# Shaping a Nanobody Against an Acylphosphatase-like Protein

An isoleucine on one of the target's strands lies beneath a cluster of hydrophobic binder side chains, beside a helix rich in charged residues. The target is an acylphosphatase-like domain-containing protein from Ignisphaera aggregans, and the binder is a 113-residue nanobody.

Target sequence: MMCLKIYIKGVVKGVGYLAYIYIQAERLSIKGYARYFSDDIVEVVAIGSEDTVSRFVDRLRFHDTMAIVNNIEINKCSDIALTNVESFEIYFS

Starting nanobody: EVQLVESGGGVVQPGGSLRLSCVASRITVSNKTMAWYRQTPGNQRDWLATIFFIGFKVYADSVKGRFTVSRDNAKNTVYLQMNSLRPEDTALYYCRDFSYDYWGQGTLVTVSS

Folding the sequences together gives this model.
Amino acid sequence: MMCLKIYIKGVVKGVGYLAYIYIQAERLSIKGYARYFSDDIVEVVAIGSEDTVSRFVDRLRFHDTMAIVNNIEINKCSDIALTNVESFEIYFS
Amino acid sequence: EVQLVESGGGVVQPGGSLRLSCVASRITVSNKTMAWYRQTPGNQRDWLATIFFIGFKVYADSVKGRFTVSRDNAKNTVYLQMNSLRPEDTALYYCRDFSYDYWGQGTLVTVSS
Repeated sequence: MMCLKIYIKGVVKGVGYLAYIYIQAERLSIKGYARYFSDDIVEVVAIGSEDTVSRFVDRLRFHDTMAIVNNIEINKCSDIALTNVESFEIYFS
Repeated sequence: EVQLVESGGGVVQPGGSLRLSCVASRITVSNKTMAWYRQTPGNQRDWLATIFFIGFKVYADSVKGRFTVSRDNAKNTVYLQMNSLRPEDTALYYCRDFSYDYWGQGTLVTVSS
């Protein structure tokens, strides 16, 4: 199992990007969440097999929304509470 | 059609080093998430390392500190530098591009005295 915390900077608010991320997470059986970290940053936590997490991360840059992804930063998860997540959630606020 | 060709395998003594290569055709590796796997007979492929398209690298605990994944965009090649090799590293090694569901023939690494 792999757990990554990902920050996506760009034009990401109000353009359908969180919904796109949710759909990809559901298709790949990714657990975790996506939320607005700020007006121009989305925070994503992705938990799954190494294969599916790798595919999921690759899809964060290839989307069919009006989003513009300028930068992606990836780190390993450090929060032990994330190991109990059983679904993928999105938070609009 | 996209092909990934692994090479650089061979026979090496315990404690030795090998550098594996993965040459891509019909795609560029420069903006791809690429990974290395290995397989022993009768077992599933085990993930070893991923190099993400932005250059971030993640390793399986079993190889962390001994193996290094890297990319040379000019040669359209991904590498796996394997140091401090052990008999349990004996396997068929594969690279992967997550845009496609292909497994090549791999390159055989044998670690024995």

All structures and outcomes here are computed, with no experimental testing. Numbering runs sequentially along each chain, rather than by an antibody scheme. Each design is compared with the template, the best sequence so far, and every swap is in the binder.

## Design 1

Problem: What does Asn31→Tyr do in CDR1?

Solution: It is predicted to destabilize the complex. Asn31 makes a backbone hydrogen bond to the target's Arg61, whereas the tyrosine variant has no reliable placement. Tyrosine has the same backbone atoms, so its bulk may be the difficulty.

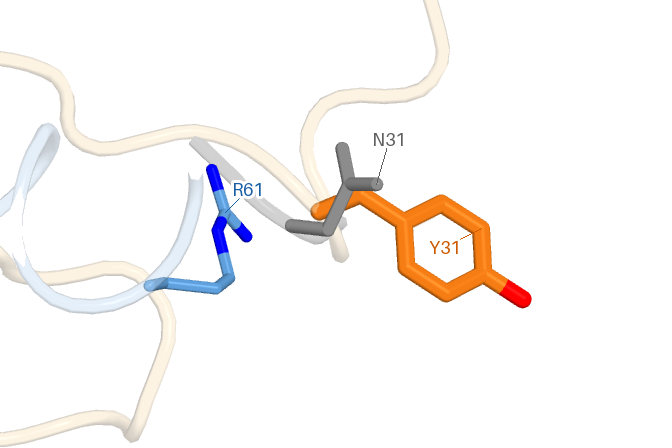
Asn31→Tyr near the target's Arg61, with the old side chain gray, the new one orange and target residues blue. Only one of the repeated predictions is pictured each time, with dashes for its possible hydrogen bonds; some don't hold up in repeat predictions, and the text doesn't count them.

## Design 2

Problem: How does Ser99→Thr in CDR3 fare?

Solution: The swap is predicted to stabilize the complex and enters the template. Serine only grazes the target's Asp58, while threonine hydrogen-bonds to it and rests against the target's Phe62. The added methyl group plausibly supplies packing and helps orient the hydroxyl.

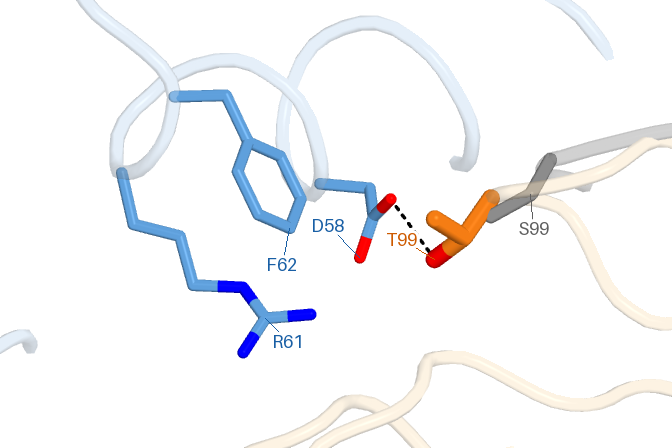
Ser99→Thr with the target's Asp58, Arg61 and Phe62.

## Design 3

Problem: What follows from Phe53→Trp in CDR2?

Solution: A more stable complex is predicted, and Trp53 joins the template. Phenylalanine lies against the target's Val57, Asp58, Arg61 and Ile72. Tryptophan keeps these neighbors and reaches Ile74, suggesting that its broader ring better covers the surface between helix and strand.

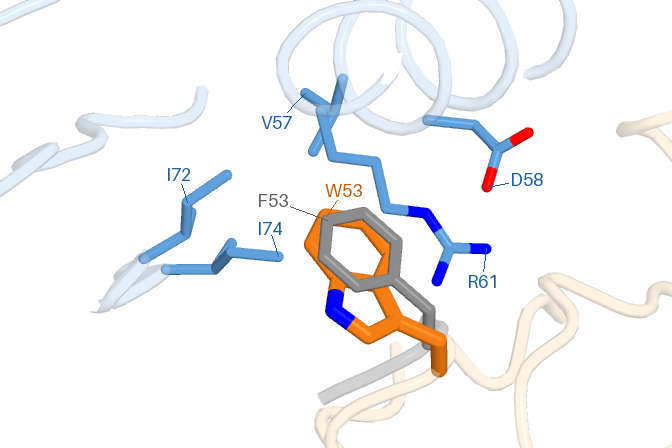
Phe53→Trp with the target's Val57, Asp58, Arg61, Ile72 and Ile74.

## Design 4

Problem: What happens when CDR3 takes both Arg96→Gln and Phe98→Glu?

Solution: Together they are predicted to destabilize the complex severely. In the template, Arg96 forms a salt bridge with the target's Asp51, and Phe98 lies against its Ser54 and Arg55. The variant cannot be placed with confidence. Lost charge pairing, lost packing or both could be responsible.

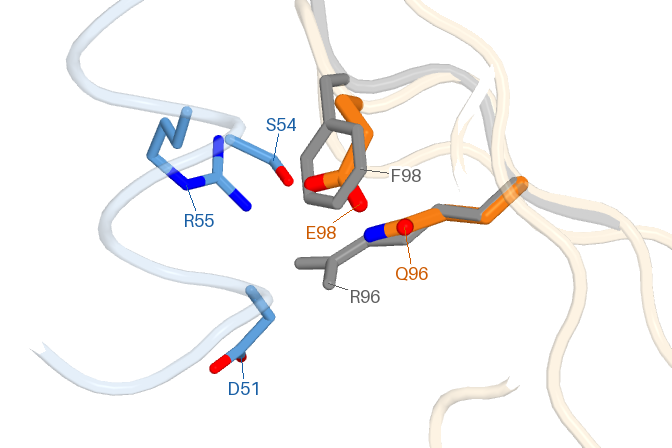
Arg96→Gln and Phe98→Glu, laid onto the template's pose, with the target's Asp51, Ser54 and Arg55.

## Design 5

Problem: What is the effect of Phe98→Arg alone?

Solution: The model predicts destabilization. Arginine gains salt bridges to the target's Glu50 and Asp51 but brings positive charge near its Arg55. Elsewhere, the binder's Tyr37 and Phe56 gain contacts, while its Thr33 and Thr50 lose hydrogen bonds to the target's Asp58 and Ser54. Repulsion and these losses may outweigh the gains.

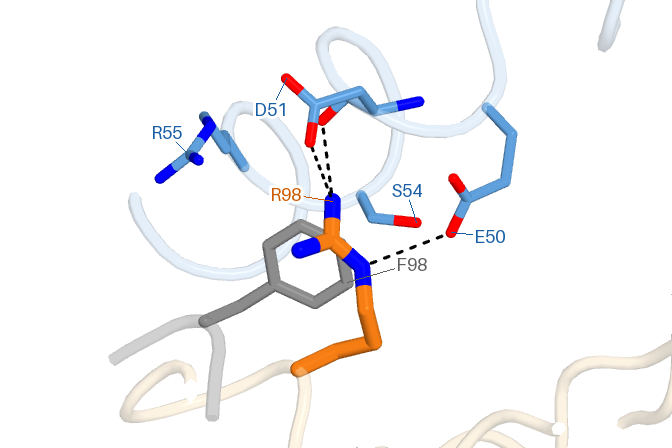
Phe98→Arg with the target's Glu50, Asp51, Ser54 and Arg55.

## Design 6

Problem: How does the complex respond to Trp53→Glu?

Solution: It is predicted to be strongly destabilized, and no dependable pose emerges. Glutamate could in principle pair with the target's Arg61, but it probably cannot replace the ring's coverage of Val57 and Ile72, and the target's Asp58 may repel it.

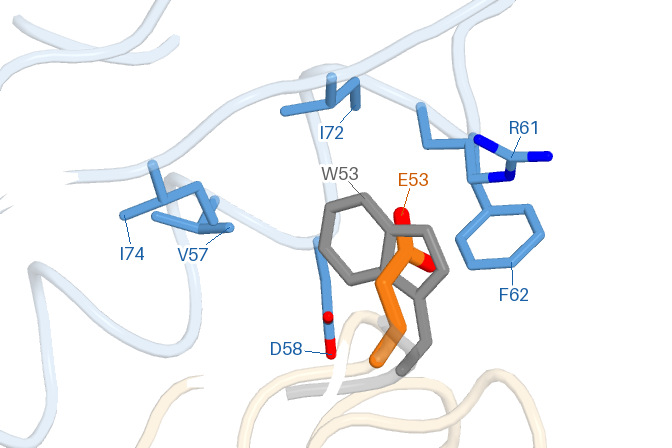
Trp53→Glu with the target's Val57, Asp58, Arg61 and Ile72.

## Design 7

Problem: What does Phe56→Ile do in CDR2?

Solution: A large loss of stability is predicted. Phe56 lies on the target's Ile74 and Asn75, whereas the isoleucine variant has no trustworthy placement. A short, branched side chain may be unable to cover the strand as a flat ring does.

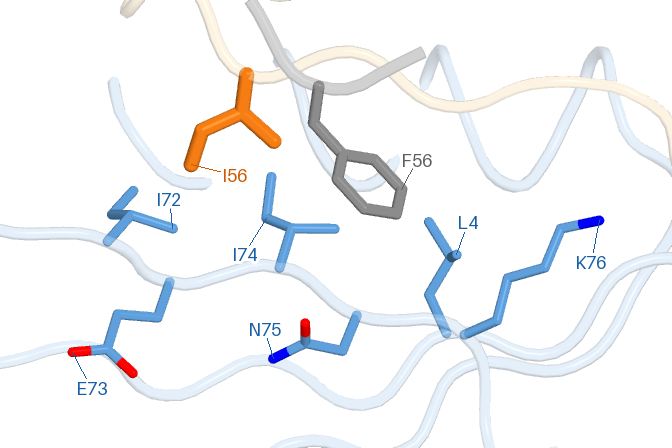
Phe56→Ile with the target's Ile74, Asn75 and Lys76.

## Design 8

Problem: How do Lys32→Leu in CDR1 and Asp101→Arg in CDR3 fare together?

Solution: The pair is predicted to destabilize the complex. Lys32 only brushes the target's Arg61, and leucine makes no lasting contact. Asp101 forms a salt bridge with the target's Arg55, whereas arginine puts like charge near Arg55 and Arg59. The charge reversal is the likelier cause, though neither swap is tested alone.

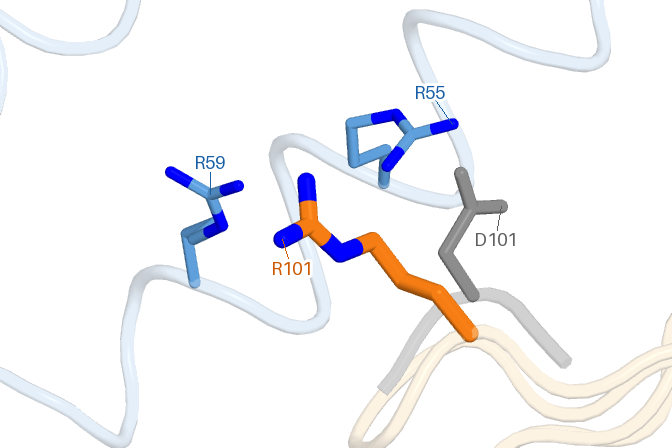
Asp101→Arg with the target's Arg55 and Arg59.

## Design 9

Problem: What comes of combining Phe98→Leu and Tyr100→Gly in CDR3?

Solution: This design is predicted to stabilize the complex and becomes the template. Leu98 stays against the target's Arg55 but leaves Ser54, and neither residue at binder position 100 makes steady contact. The binder's Thr99 gains a hydrogen bond to the target's Arg61, while Trp53 slips off the target's Ile74. The loop may settle differently, but neither swap can be credited separately.

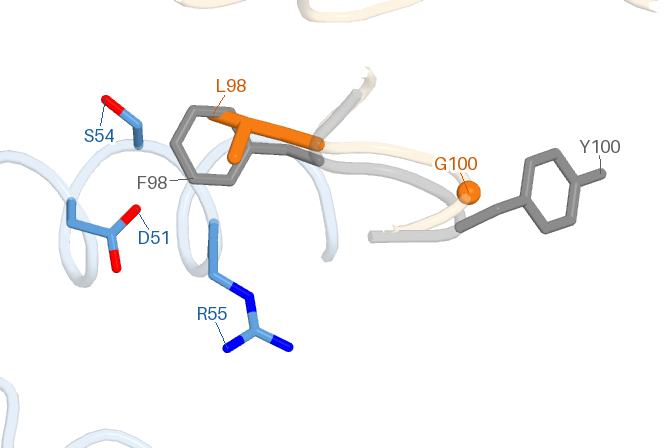
Phe98→Leu and Tyr100→Gly with the target's Asp51, Ser54 and Arg55.

## Design 10

Problem: What is the result of Trp53→Tyr?

Solution: The complex is predicted to be greatly destabilized. Tyrosine remains against the target's Arg61 but gives up Val57, Asp58 and Ile72. Aromatic character alone seems insufficient, perhaps because the hydroxyl fits poorly against the nonpolar part of this patch.

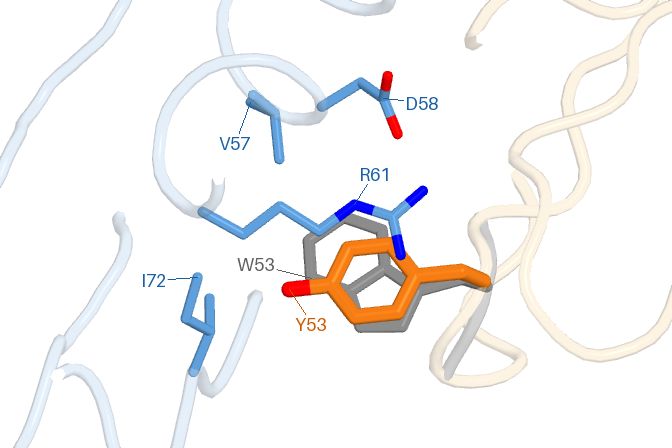
Trp53→Tyr with the target's Val57, Asp58, Arg61 and Ile72.

## Design 11

Problem: What happens with Lys32→Tyr and Phe56→Tyr together?

Solution: They are predicted to destabilize the complex. Tyr32, like lysine, scarcely meets the target's Arg61. Tyr56 keeps the target's Ile74 but loses Asn75, which may account for the decline, although the two effects are not separated.

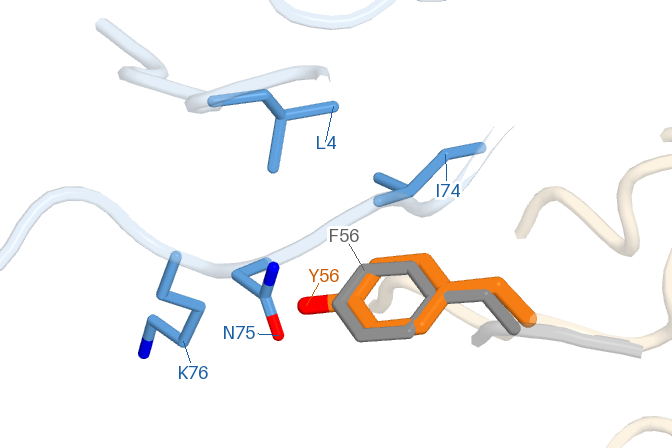
Phe56→Tyr with the target's Leu4, Ile74, Asn75 and Lys76.

## Design 12

Problem: How does the binder's Val58→Tyr in CDR2 fare?

Solution: Strong destabilization is predicted. Valine touches the target's Met2, and tyrosine adds Leu4, Lys76 and a hydrogen bond to the Cys3 backbone. However, the binder's Thr33 loses the target's Asp58, and its Tyr37 no longer packs against the target's Asp51. The larger ring may lever the binder away from the helix.

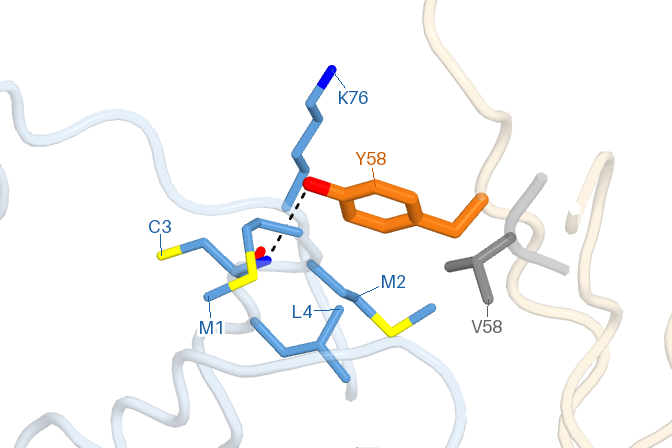
Val58→Tyr with the target's Met2, Cys3, Leu4 and Lys76.

## Design 13

Problem: What follows from Phe56→Leu?

Solution: The swap is predicted to destabilize the complex sharply, even though Trp53 regains the target's Ile74. Leucine also touches Ile74 but, like tyrosine, misses Asn75. The strand appears to suit phenylalanine's particular shape, beyond simple hydrophobicity.

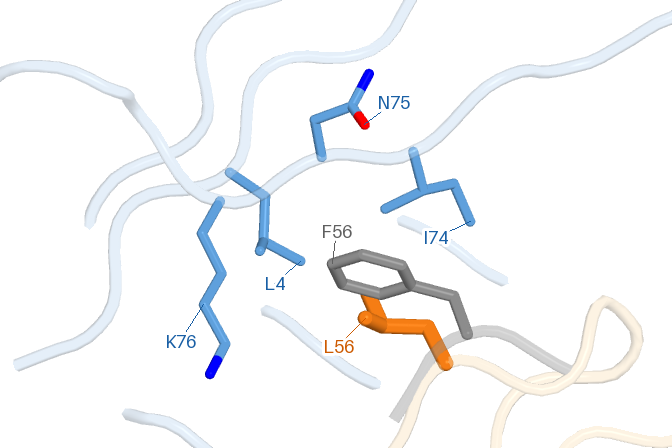
Phe56→Leu with the target's Leu4, Ile74, Asn75 and Lys76.

## Design 14

Problem: What does Ile54→Trp do in CDR2?

Solution: The prediction is a much less stable complex. Ile54 rests on the target's Ile74, while the tryptophan variant yields no credible pose. There may be too little room for another large ring beside the binder's Phe52, Trp53 and Phe56.

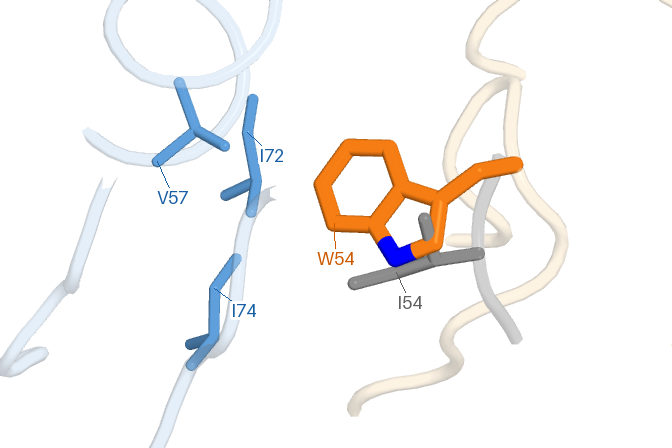
Ile54→Trp with the target's Val57, Ile72 and Ile74.

## Design 15

Problem: What happens when Trp53→Phe and Thr99→Ser restore two starting residues?

Solution: The pair is predicted to destabilize the complex substantially. Phe53 loses the target's Val57. Ser99 still hydrogen-bonds to the target's Asp58 but loses Arg61 and Phe62. This agrees with Designs 2 and 3, where each larger residue helps separately.

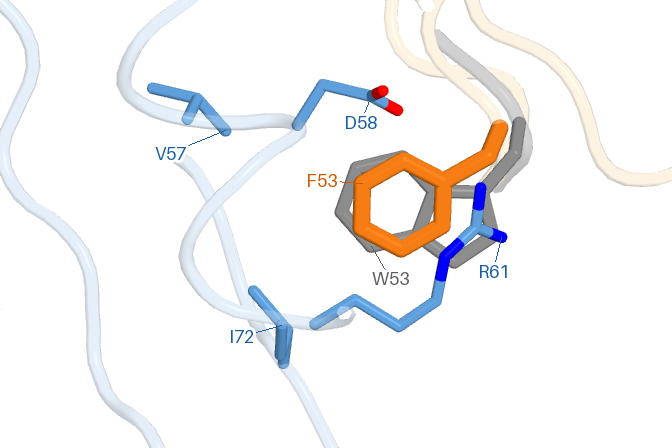
Trp53→Phe with the target's Val57, Asp58, Arg61 and Ile72.

## Design 16

Problem: How does Trp53→Gln fare?

Solution: Severe destabilization is predicted, with no reliable placement. Glutamine resembles glutamate without the charge, so repulsion alone is unlikely to explain Design 6. Losing the broad ring over the target's Val57 and Ile72 would fit both results.

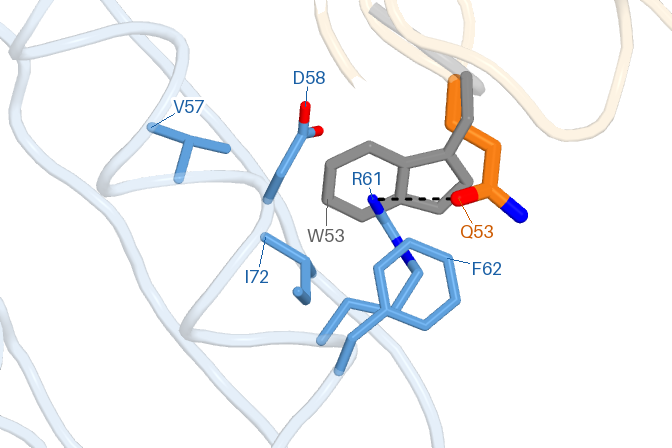
Trp53→Gln with the target's Val57, Asp58, Arg61 and Ile72.

## Design 17

Problem: What is the effect of Ile54→Leu combined with Leu98→Ile?

Solution: These swaps are predicted to destabilize the complex. Leu54 touches the target's Ile72 instead of Ile74, while Ile98 stays against the target's Arg55. Branching may matter even at equal size, but the contacts do not establish which swap is responsible.

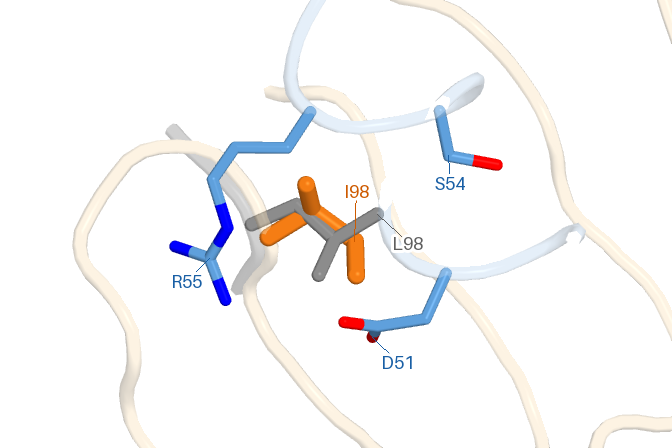
Leu98→Ile with the target's Asp51, Ser54 and Arg55.

## What the target wants from a binder

The best sequence is Design 9, carrying Phe53→Trp, Phe98→Leu, Ser99→Thr and Tyr100→Gly. It is predicted to form a far more stable complex than the starting nanobody, and its interface is modelled with confidence.

Final nanobody: EVQLVESGGGVVQPGGSLRLSCVASRITVSNKTMAWYRQTPGNQRDWLATIFWIGFKVYADSVKGRFTVSRDNAKNTVYLQMNSLRPEDTALYYCRDLTGDYWGQGTLVTVSS

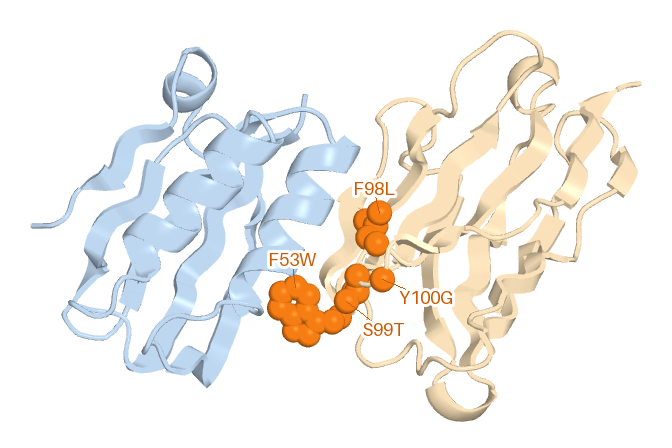
The final complex, with the target pale blue, the binder pale orange and side chains that differ from the start as orange spheres.

Over the target's strands and the adjoining helix face, the predictions favor closely fitted hydrophobic side chains from CDR2. Trp53 spans the target's Val57, Asp58, Arg61 and Ile72. Ile54 and Phe56 cover its Ile74, with Phe56 reaching Asn75. Phe52, never varied, also packs here.

Along the helix, the predictions favor matched polar groups. Thr99 hydrogen-bonds to the target's Asp58 and Arg61 while touching Phe62. The best design also keeps Asn31 at the target's Arg61, Thr33 at its Asp58 and Arg96 paired with its Asp51. Nonpolar Leu98 lies against the target's Arg55, with its benefit seen only alongside Gly100.

The predictions disfavor smaller or more polar residues at binder position 53, replacements for Phe56, large rings at binder positions 31, 54 and 58, and added positive charge near the target's Arg55. New contacts appear to be a poor bargain when they cost the existing hydrogen bonds to the helix.